# An antibody Fv against an HPt domain, side chain by side chain

The starting design is an antibody Fv that rests its heavy-chain loops on a helical face of its target, an HPt domain-containing protein from Pseudomonadota. Every structure and every effect on binding described here is computed, not measured.

Target sequence: MSAAIDPTESPEWEAARLEWWQQTKGELERLQQAVNGASPGSLKLETIYAPMHDMAGLAGVLGYPLLGKIARGLIETLRKGANPLDERMLTVAKAHLAALVALHAKDVRGEGGPAGVAVIAKLASIHA

Starting design: VH: QVQLVQSGAEVKKPGSSVKVSCKASGGSISRHFISWVRQAPGQGLEWMGRILLKYGLTNYAQKFQGRVTITADESTSTAYMELSSLRSEDTAVYYCASSDVQLGGDRTILEIWGQGTMVTVSS VL: DIQMTQSPSSLSASVGDRVTITCRASQGISSYLAWYQQKPGKAPKLLIYDASKLHTGVPSRFSGSGSGTDFTFTISSLQPEDIATYYCQQYYNLPVTFGGGTKVEIK

Structure prediction before any mutation:
């Protein structure tokens, strides 16, 4: 008896996942450069919001729920903070983007297991 | 604020096809799922499928698999639903509906609805 | 597919009454449940999502509760403009599915 095919594992979904993955790499690199080069008061939330919002919504559907959770946590935190980003919010953005870049580079899928839990906890401590 | 505007009512013969459009305006919907939901006269709501506009990825309800095709044109922010091999029981109002990913992420919550398109199938 | 059993199918109540509608899922759906209002000739309107969260602009007389399989929708004080059919919808699994609806009338 053949197993039912999960729609997210079909060739169509895999092709879209790979396209999204490549685009996301470029977006994360661009955002990391922008945040790392910013001074307090120089970077508006709007620079980060749309790409992170797309990641928060799309990543889980495409097999990367940990990345989506981190992106959602970032935009939720930044929305509560100063705009343009102050020193504290830049620290939050740098930490989240560094985590996203690292997890992207390692192709971390799913929830990431114990390492994923640790990353979420570390990022949550920075929000405090 | 995003609005969904659908194409006008259609009268069709059995065995033909219908294609309904759903155009978004007032904001970006590249990150939206657009669902299609139908409602036969006096009946409840029935989800047919969805598309993620940015990548053209679809999911279909099994009942409609093989008869429904959902497509999109991201550049015009328009989704399309085509239903083939029409029968009289396909007579219904067809709605498109979406949500911003903020609301539900990968969930199919139907926040914003088009006005509906009546499709009447009669000989 | 997850079946949603909604009850009652219709009800009639007076202005000011508390109205309660229930929705039961054929399997656990956590809190992935929405409630919609549909007036005659109009598209449905989202009222509640995640079982209990009011959508923006929805009056506070509307509320929802429940998790797992049993869910409740309440109108604390029925108003004339609340005449409509109400639907629950699960979004735990695809295909998303709706309850059969509850028609609410003023007597």
């Amino acid at each position: 008896m053949s197993a039912a095919i999960d729609p997210t594992e079909s060739p169509e979904w895999e092709a879209a996942r790979l396209e999204w993955w490549q685009q996301t790499k470029g977006e994360l690199e661009r955002l990391q450069q922008a945040v790392n080069g910013a001074s307090p008061g120089s970077l508006k939330l709007e620079t980060i919001y749309a790409p992170m919002h797309d990641m928060a919504g799309l990543a889980g559907v495409l097999g990367y729920p940990l990345l989506g959770k981190i992106a959602r946590g970032l935009i939720e935190t930044l929305r509560k903070g100063a705009n343009p980003l102050d020193e504290r919010m830049l620290t939050v953005a740098k930490a989240h983007l560094a985590a996203l870049v690292a997890l992207h580079a390692k192709d971390v899928r799913g929830e990431g297991g114990p390492a994923g839990v640790a990353v979420i906890a570390k990022l949550a401590s920075i929000h405090a | 604020q995003v609005q969904l505007v659908q194409s006008g009512a259609e009268v069709k013969k059995p065995g033909s096809s219908v294609k309904v459009s759903c155009k978004a305006s007032g904001g970006s919907i590249s990150r939206h799922f657009i669902s299609w939901v139908r409602q036969a006269p006096g009946q409840g709501l029935e989800w047919m499928g969805r598309i993620l506009l940015k990548y053209g990825l679809t999911n279909y309800a099994q009942k409609f698999q093989g008869r429904v095709t959902i497509t999109a044109d991201e550049s015009t922010s328009t989704a399309y639903m085509e239903l083939s091999s029409l029968r009289s029981e396909d007579t219904a109002v067809y709605y498109c509906a979406s949500s911003d990913v903020q609301l539900g992420g990968d969930r199919t919550i139907l926040e914003i609805w088009g006005q509906g398109t009546m499709v009447t199938v009669s000989s | 597919d997850i079946q949603m059993t909604q009850s009652p199918s219709s009800l009639s109540a007076s202005v000011g009454d508390r109205v309660t509608i229930t929705c039961r899922a054929s399997q656990g759906i956590s809190s992935y449940l929405a409630w919609y209002q549909q007036k005659p000739g109009k598209a449905p309107k989202l009222l509640i999502y995640d079982a209990s969260k009011l959508h923006t602009g929805v009056p506070s007389r509307f509320s929802g509760s429940g998790s797992g399989t049993d869910f409740t929708f309440t109108i604390s004080s029925l108003q004339p403009e609340d005449i409509a059919t109400y639907y629950c919808q699960q979004y735990y699994n695809l295909p998303v599915t709706f309850g059969g609806g509850t028609k609410v009338e003023i007597k």

HC and LC mark the binder's heavy and light chains, each numbered sequentially. In CDR-H1, HC Arg31 lies against target His53 and Asp54, while HC Phe33 meets target Val61. In CDR-H2, HC Leu52 touches target Leu58, and HC Tyr55 and Leu57 cover the target helix from Glu12 to Trp20. CDR-H3 reaches target Tyr49, His53, Gly57 and Val61. Each mutant is made from the working design, meaning the best one so far, and compared with it.

## CDR-H3 and CDR-H2 against the helices

Predicted affinity after HC Q102F stands above that of the starting design. The glutamine hydrogen-bonds to target Tyr49 and leans on His53. Phenylalanine gives up that bond but lies against target His53, Ala56, Arg72 and Ile75, and its backbone hydrogen-bonds to Arg72. The ring's broader coverage probably outweighs the lost polar contact, and Q102F enters the working design.

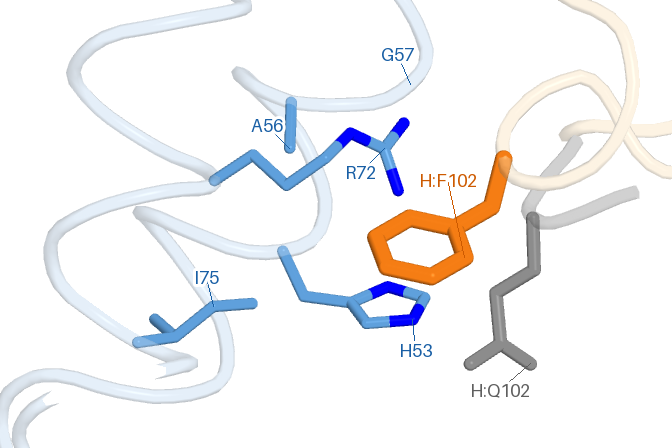
HC Q102F, with the old side chain in gray, the new one in orange, and target His53, Ala56, Gly57, Arg72 and Ile75 in blue. Here and below, any dashes link polar atoms that lie close in one sampled model; the text counts only contacts that most of the models share.

With HC Y55V, the binder's modelled hold on the target loosens sharply. Valine still touches target Ala16, as tyrosine does, but the pose shifts, and HC Arg31 trades its packing against target Asp54 for a hydrogen bond to His53. A short, branched side chain may be unable to support the loop against this helix as a long aromatic one does. HC Tyr55 stays.

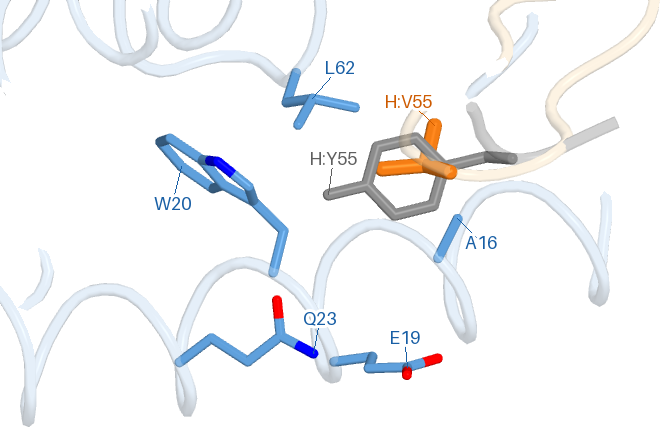
HC Y55V beside target Ala16, Glu19, Trp20, Gln23 and Leu62.

The HC G105P mutant is expected to keep about the affinity of the working design. Glycine only grazes target Gly57 and Val61, and proline is just as marginal against target Arg72. The loop seems to tolerate a stiffer backbone here without profiting from it, so the mutation is not kept.

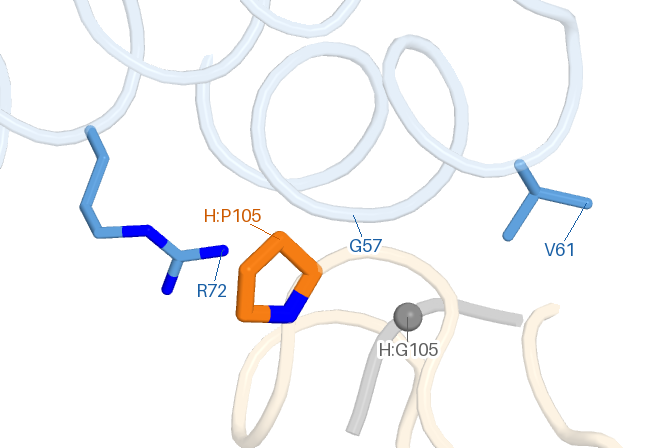
HC G105P with target Gly57, Val61 and Arg72.

Computed affinity after HC F102N is roughly level with that of the working design. Asparagine loses the ring's contacts with target Ala56 and Ile75, but stays against His53 and hydrogen-bonds to Arg72 and the backbone of Gly57. Polar bonds apparently compensate for the lost nonpolar surface, so this patch can accept quite different chemistries. The working design retains phenylalanine.

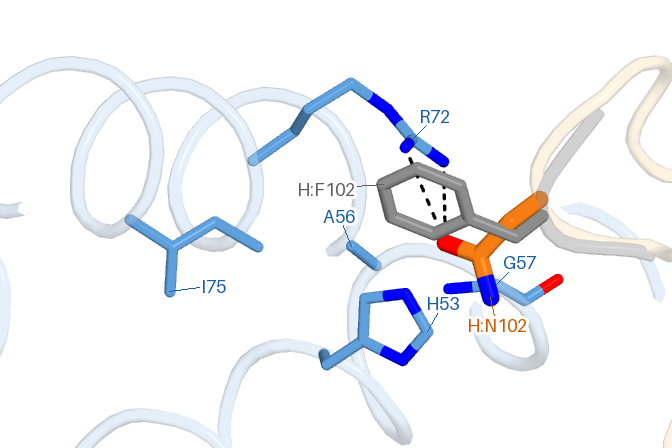
HC F102N among target His53, Ala56, Gly57, Arg72 and Ile75.

## CDR-H1 beside target Asp54

With HC R31K, the predicted hold on the target tightens. In the working design, arginine forms a salt bridge with target Asp54 and rests against both Asp54 and Leu58. Lysine does the same, so the contacts do not explain the gain, though its smaller charged group may fit more easily. R31K is carried forward alongside Q102F.

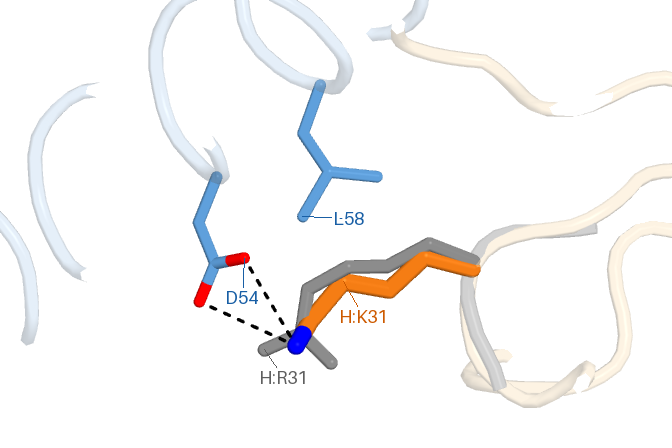
HC R31K next to target Asp54 and Leu58.

## Along CDR-H3 and into the light chain

The HC F102G mutant is predicted to lose affinity. The backbone hydrogen bond to target Arg72 survives, but the packing against His53, Ala56, Arg72 and Ile75 goes with the ring. The pose shifts, and a hydrogen bond gained between HC Asp100 and target His53 does not make up the difference. Set beside glutamine and asparagine, this suggests that the position benefits from a side chain engaging both target His53 and Arg72. Phenylalanine remains.

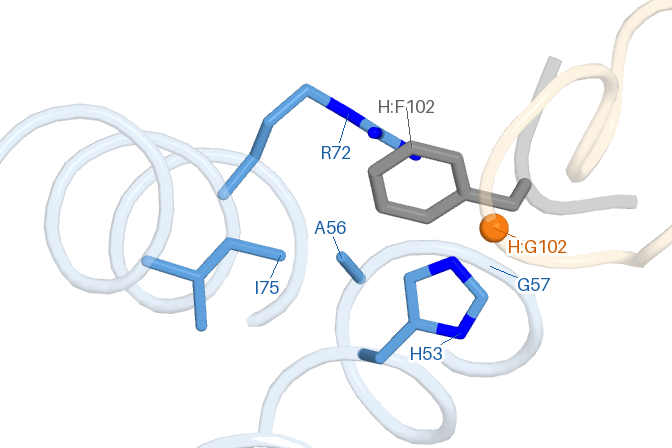
HC F102G with target His53, Ala56, Gly57, Arg72 and Ile75.

Modelled affinity after HC G104S rises above that of the working design. Neither glycine nor serine makes a lasting contact with the target, although HC Lys54 in CDR-H2 now settles against target Leu58. Serine allows fewer backbone shapes than glycine, so the benefit may come indirectly, through the way the loop sits. G104S joins the working design.

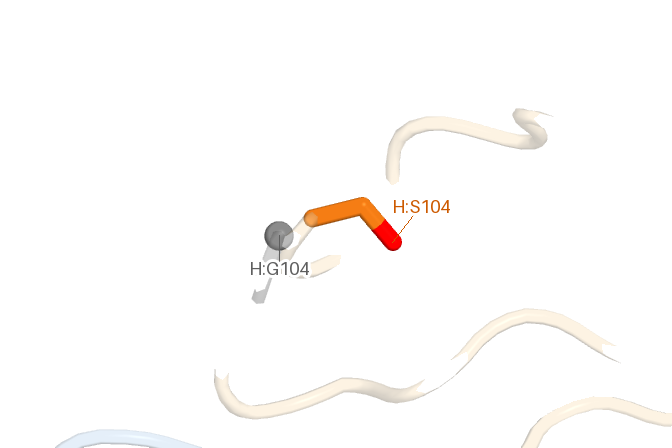
HC G104S, with no target residue near enough to draw.

With HC R107G, the computed grip on the target weakens greatly. Neither residue holds the target directly, yet the pose moves. HC Thr58 loses its backbone hydrogen bond to target Trp13, HC Val101 leaves target Val61, and HC Leu52 replaces HC Lys54 against target Leu58. New hydrogen bonds to target Gln23 and His53 do not compensate. Arginine may support a loop shape that flexible glycine cannot maintain, and it is retained.

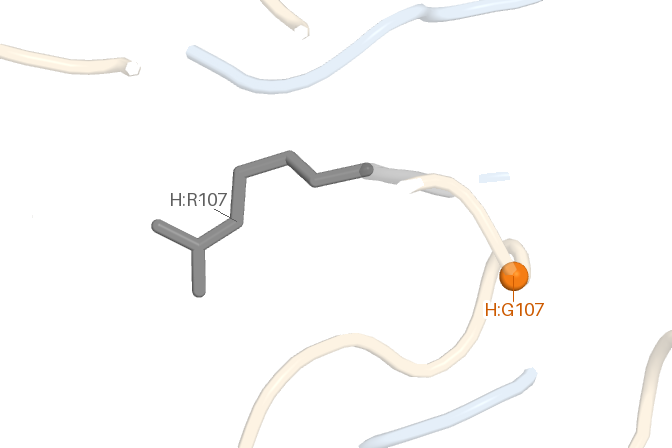
HC R107G, with no target residue within drawing range.

The LC V96I mutant is predicted to bind about as well as the working design. This CDR-L3 position has no stable target contact with either side chain, and the added carbon is a modest change. The bond between HC Thr58 and target Trp13 disappears, which suggests that it is dispensable on its own. The mutation is left out.

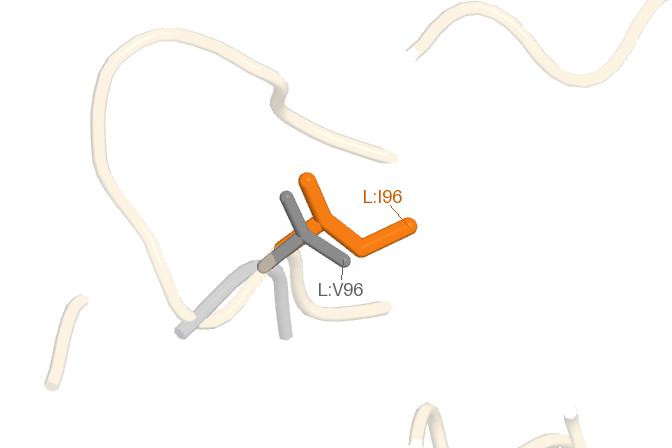
LC V96I, with no target residue close enough to show.

Expected affinity after HC I109P falls below that of the working design. Neither residue engages the target, so the contacts offer no explanation. Proline restricts the backbone and removes its amide hydrogen, which could disturb the base of CDR-H3. Isoleucine stays.

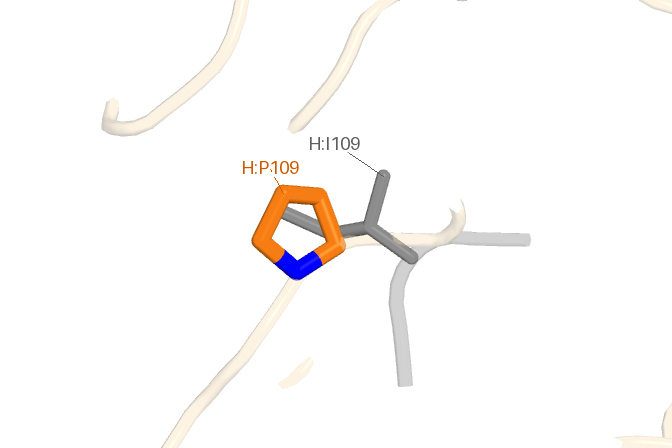
HC I109P, with no target residue near enough to appear.

With LC I29Y, the modelled hold is essentially unchanged. Even the larger tyrosine finds no lasting target contact from this CDR-L1 position. HC Val101 slips off target Val61 at no evident cost, and the mutation is not adopted.

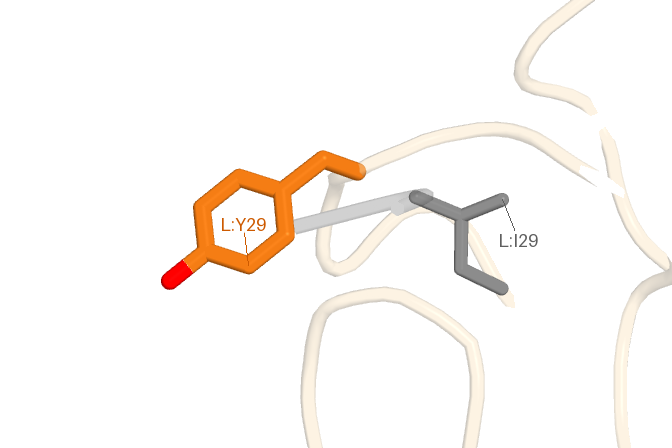
LC I29Y, with no target residue in drawing range.

## CDR-H1 and CDR-H2, from target Trp13 to Val61

The HC F33L mutant is expected to lose a great deal of affinity. Phenylalanine sits against target Val61, whereas leucine hardly reaches it. Both are hydrophobic, so the ring's reach and flat shape probably matter more than oiliness alone. The working design keeps HC Phe33.

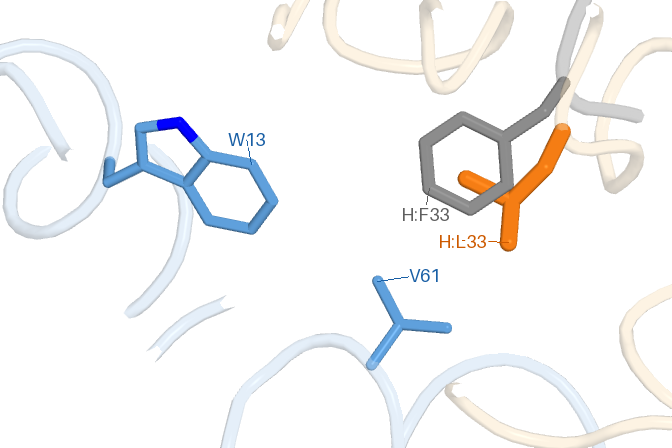
HC F33L beside target Trp13 and Val61.

Predicted affinity after HC N59P stands below that of the working design. Asparagine brushes target Pro7 and Trp13, while proline skims Ile5 in a shifted pose. HC Tyr55 gains target Leu62, but HC Lys54, Thr58 and Val101 lose their respective contacts with target Leu58, Trp13 and Val61. Proline may distort the strand leaving CDR-H2, and it is not kept.

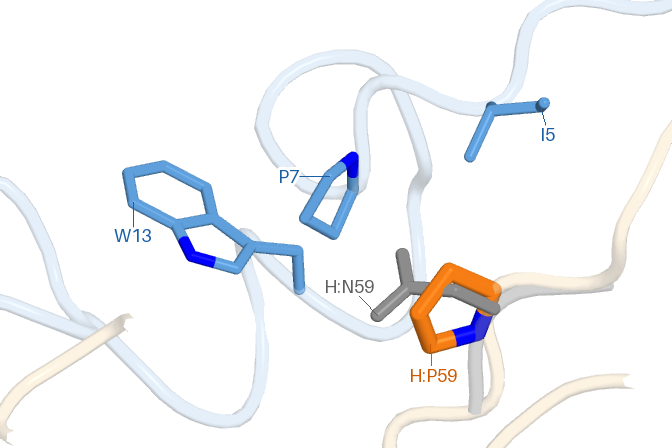
HC N59P near target Ile5, Pro7 and Trp13.

With HC K31A, the computed hold loosens. Alanine is short and uncharged, so lysine's salt bridge to target Asp54 vanishes along with its packing against Asp54 and Leu58. The bond from HC Thr58 to target Trp13 goes too. Charge and length probably both contribute, though this mutant cannot separate them. Lysine remains.

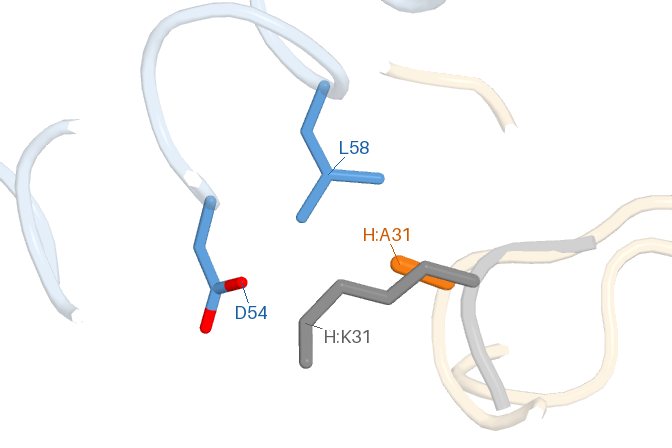
HC K31A with target Asp54 and Leu58.

The HC Y55K mutant is predicted to give up affinity. Tyrosine now rests on target Ala16 and Leu58, whereas lysine makes only glancing contact with Ala16 and Glu19, and the pose shifts. No salt bridge forms despite the nearby glutamate. Together with the valine mutant, this points to a need for broad packing surface, and tyrosine stays.

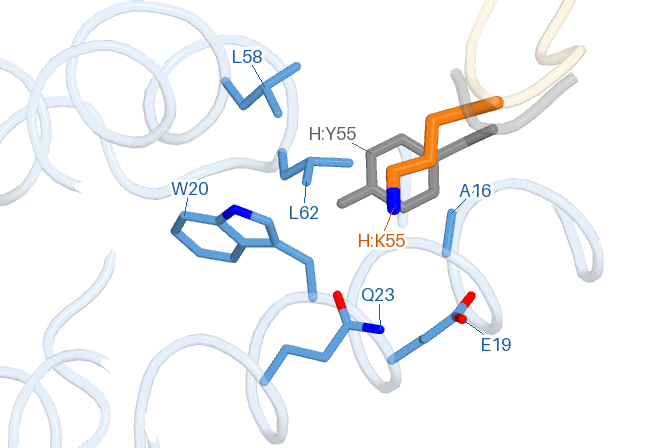
HC Y55K among target Ala16, Glu19, Trp20, Gln23, Leu58 and Leu62.

Modelled affinity after HC F33S drops far below that of the working design. Small, polar serine loses the contact with target Val61 altogether. The binder repositions, with HC Val101 also leaving Val61 and HC Phe102 exchanging target Ala56 for Arg79. New contacts, including a hydrogen bond from LC Tyr32 to target Glu111, do not rescue it. As with leucine, the likely cause is the missing ring, so phenylalanine is retained.

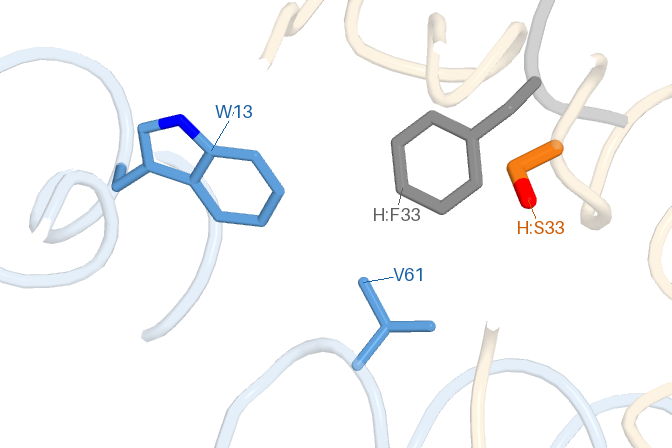
HC F33S with target Trp13 and Val61.

With HC L52I, the predicted hold slackens. Leucine only lightly touches target Leu58 and Val61, and isoleucine actually makes fuller contact, with Trp13 and Val61. But the pose shifts: HC His32 moves onto target His53, Gly57 and Leu58, while HC Lys31 loses its packing against target Asp54, and HC Thr58 and Val101 also lose contacts. Branching nearer the backbone may improve the local fit at the expense of the wider interface. Leucine stays.

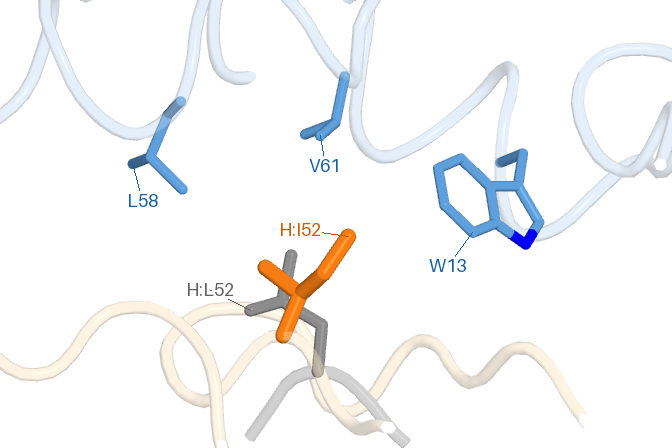
HC L52I beside target Trp13, Leu58 and Val61.

## The interface as a whole

The best design carries HC R31K/Q102F/G104S. It is predicted to bind far better than the starting design, with moderate confidence in the modelled interface.

Final design: VH: QVQLVQSGAEVKKPGSSVKVSCKASGGSISKHFISWVRQAPGQGLEWMGRILLKYGLTNYAQKFQGRVTITADESTSTAYMELSSLRSEDTAVYYCASSDVFLSGDRTILEIWGQGTMVTVSS VL: DIQMTQSPSSLSASVGDRVTITCRASQGISSYLAWYQQKPGKAPKLLIYDASKLHTGVPSRFSGSGSGTDFTFTISSLQPEDIATYYCQQYYNLPVTFGGGTKVEIK

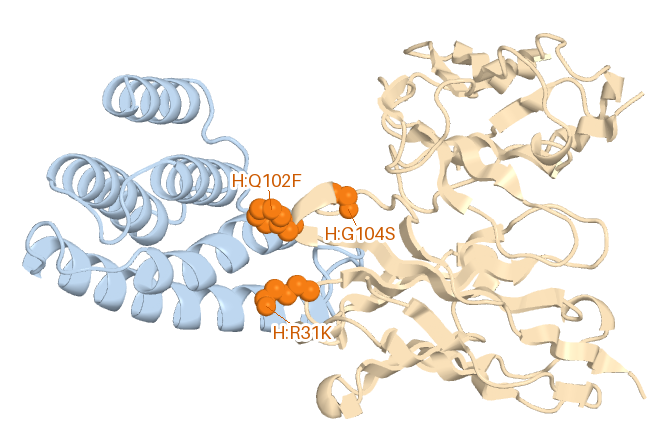
The final complex, with the target in pale blue, the binder in pale orange and the HC R31K/Q102F/G104S side chains as orange spheres.

The predictions favor an interface carried by the heavy chain, with aromatic rings at HC 33, against target Val61, and at HC 55, against target Ala16 and Leu58. At HC 31 they favor a long, positive side chain facing target Asp54, lysine more than arginine. HC 102 does best with a side chain that engages both target His53 and Arg72, whether through phenylalanine's packing or asparagine's mix of packing and hydrogen bonds. HC Lys54, Leu57, Thr58, Val101 and Asp106 complete the modelled interface, though their preferences are untested.

Residues with little or no direct contact matter too: the predictions favor serine over glycine at HC 104, arginine over glycine at HC 107, and leucine over isoleucine at HC 52. The light-chain mutations tried make little difference. The changes to avoid are losing the ring at HC 33 or 55, stripping the side chain from HC 31 or 102, and placing proline at HC 59 or 109, even though HC 105 tolerates it.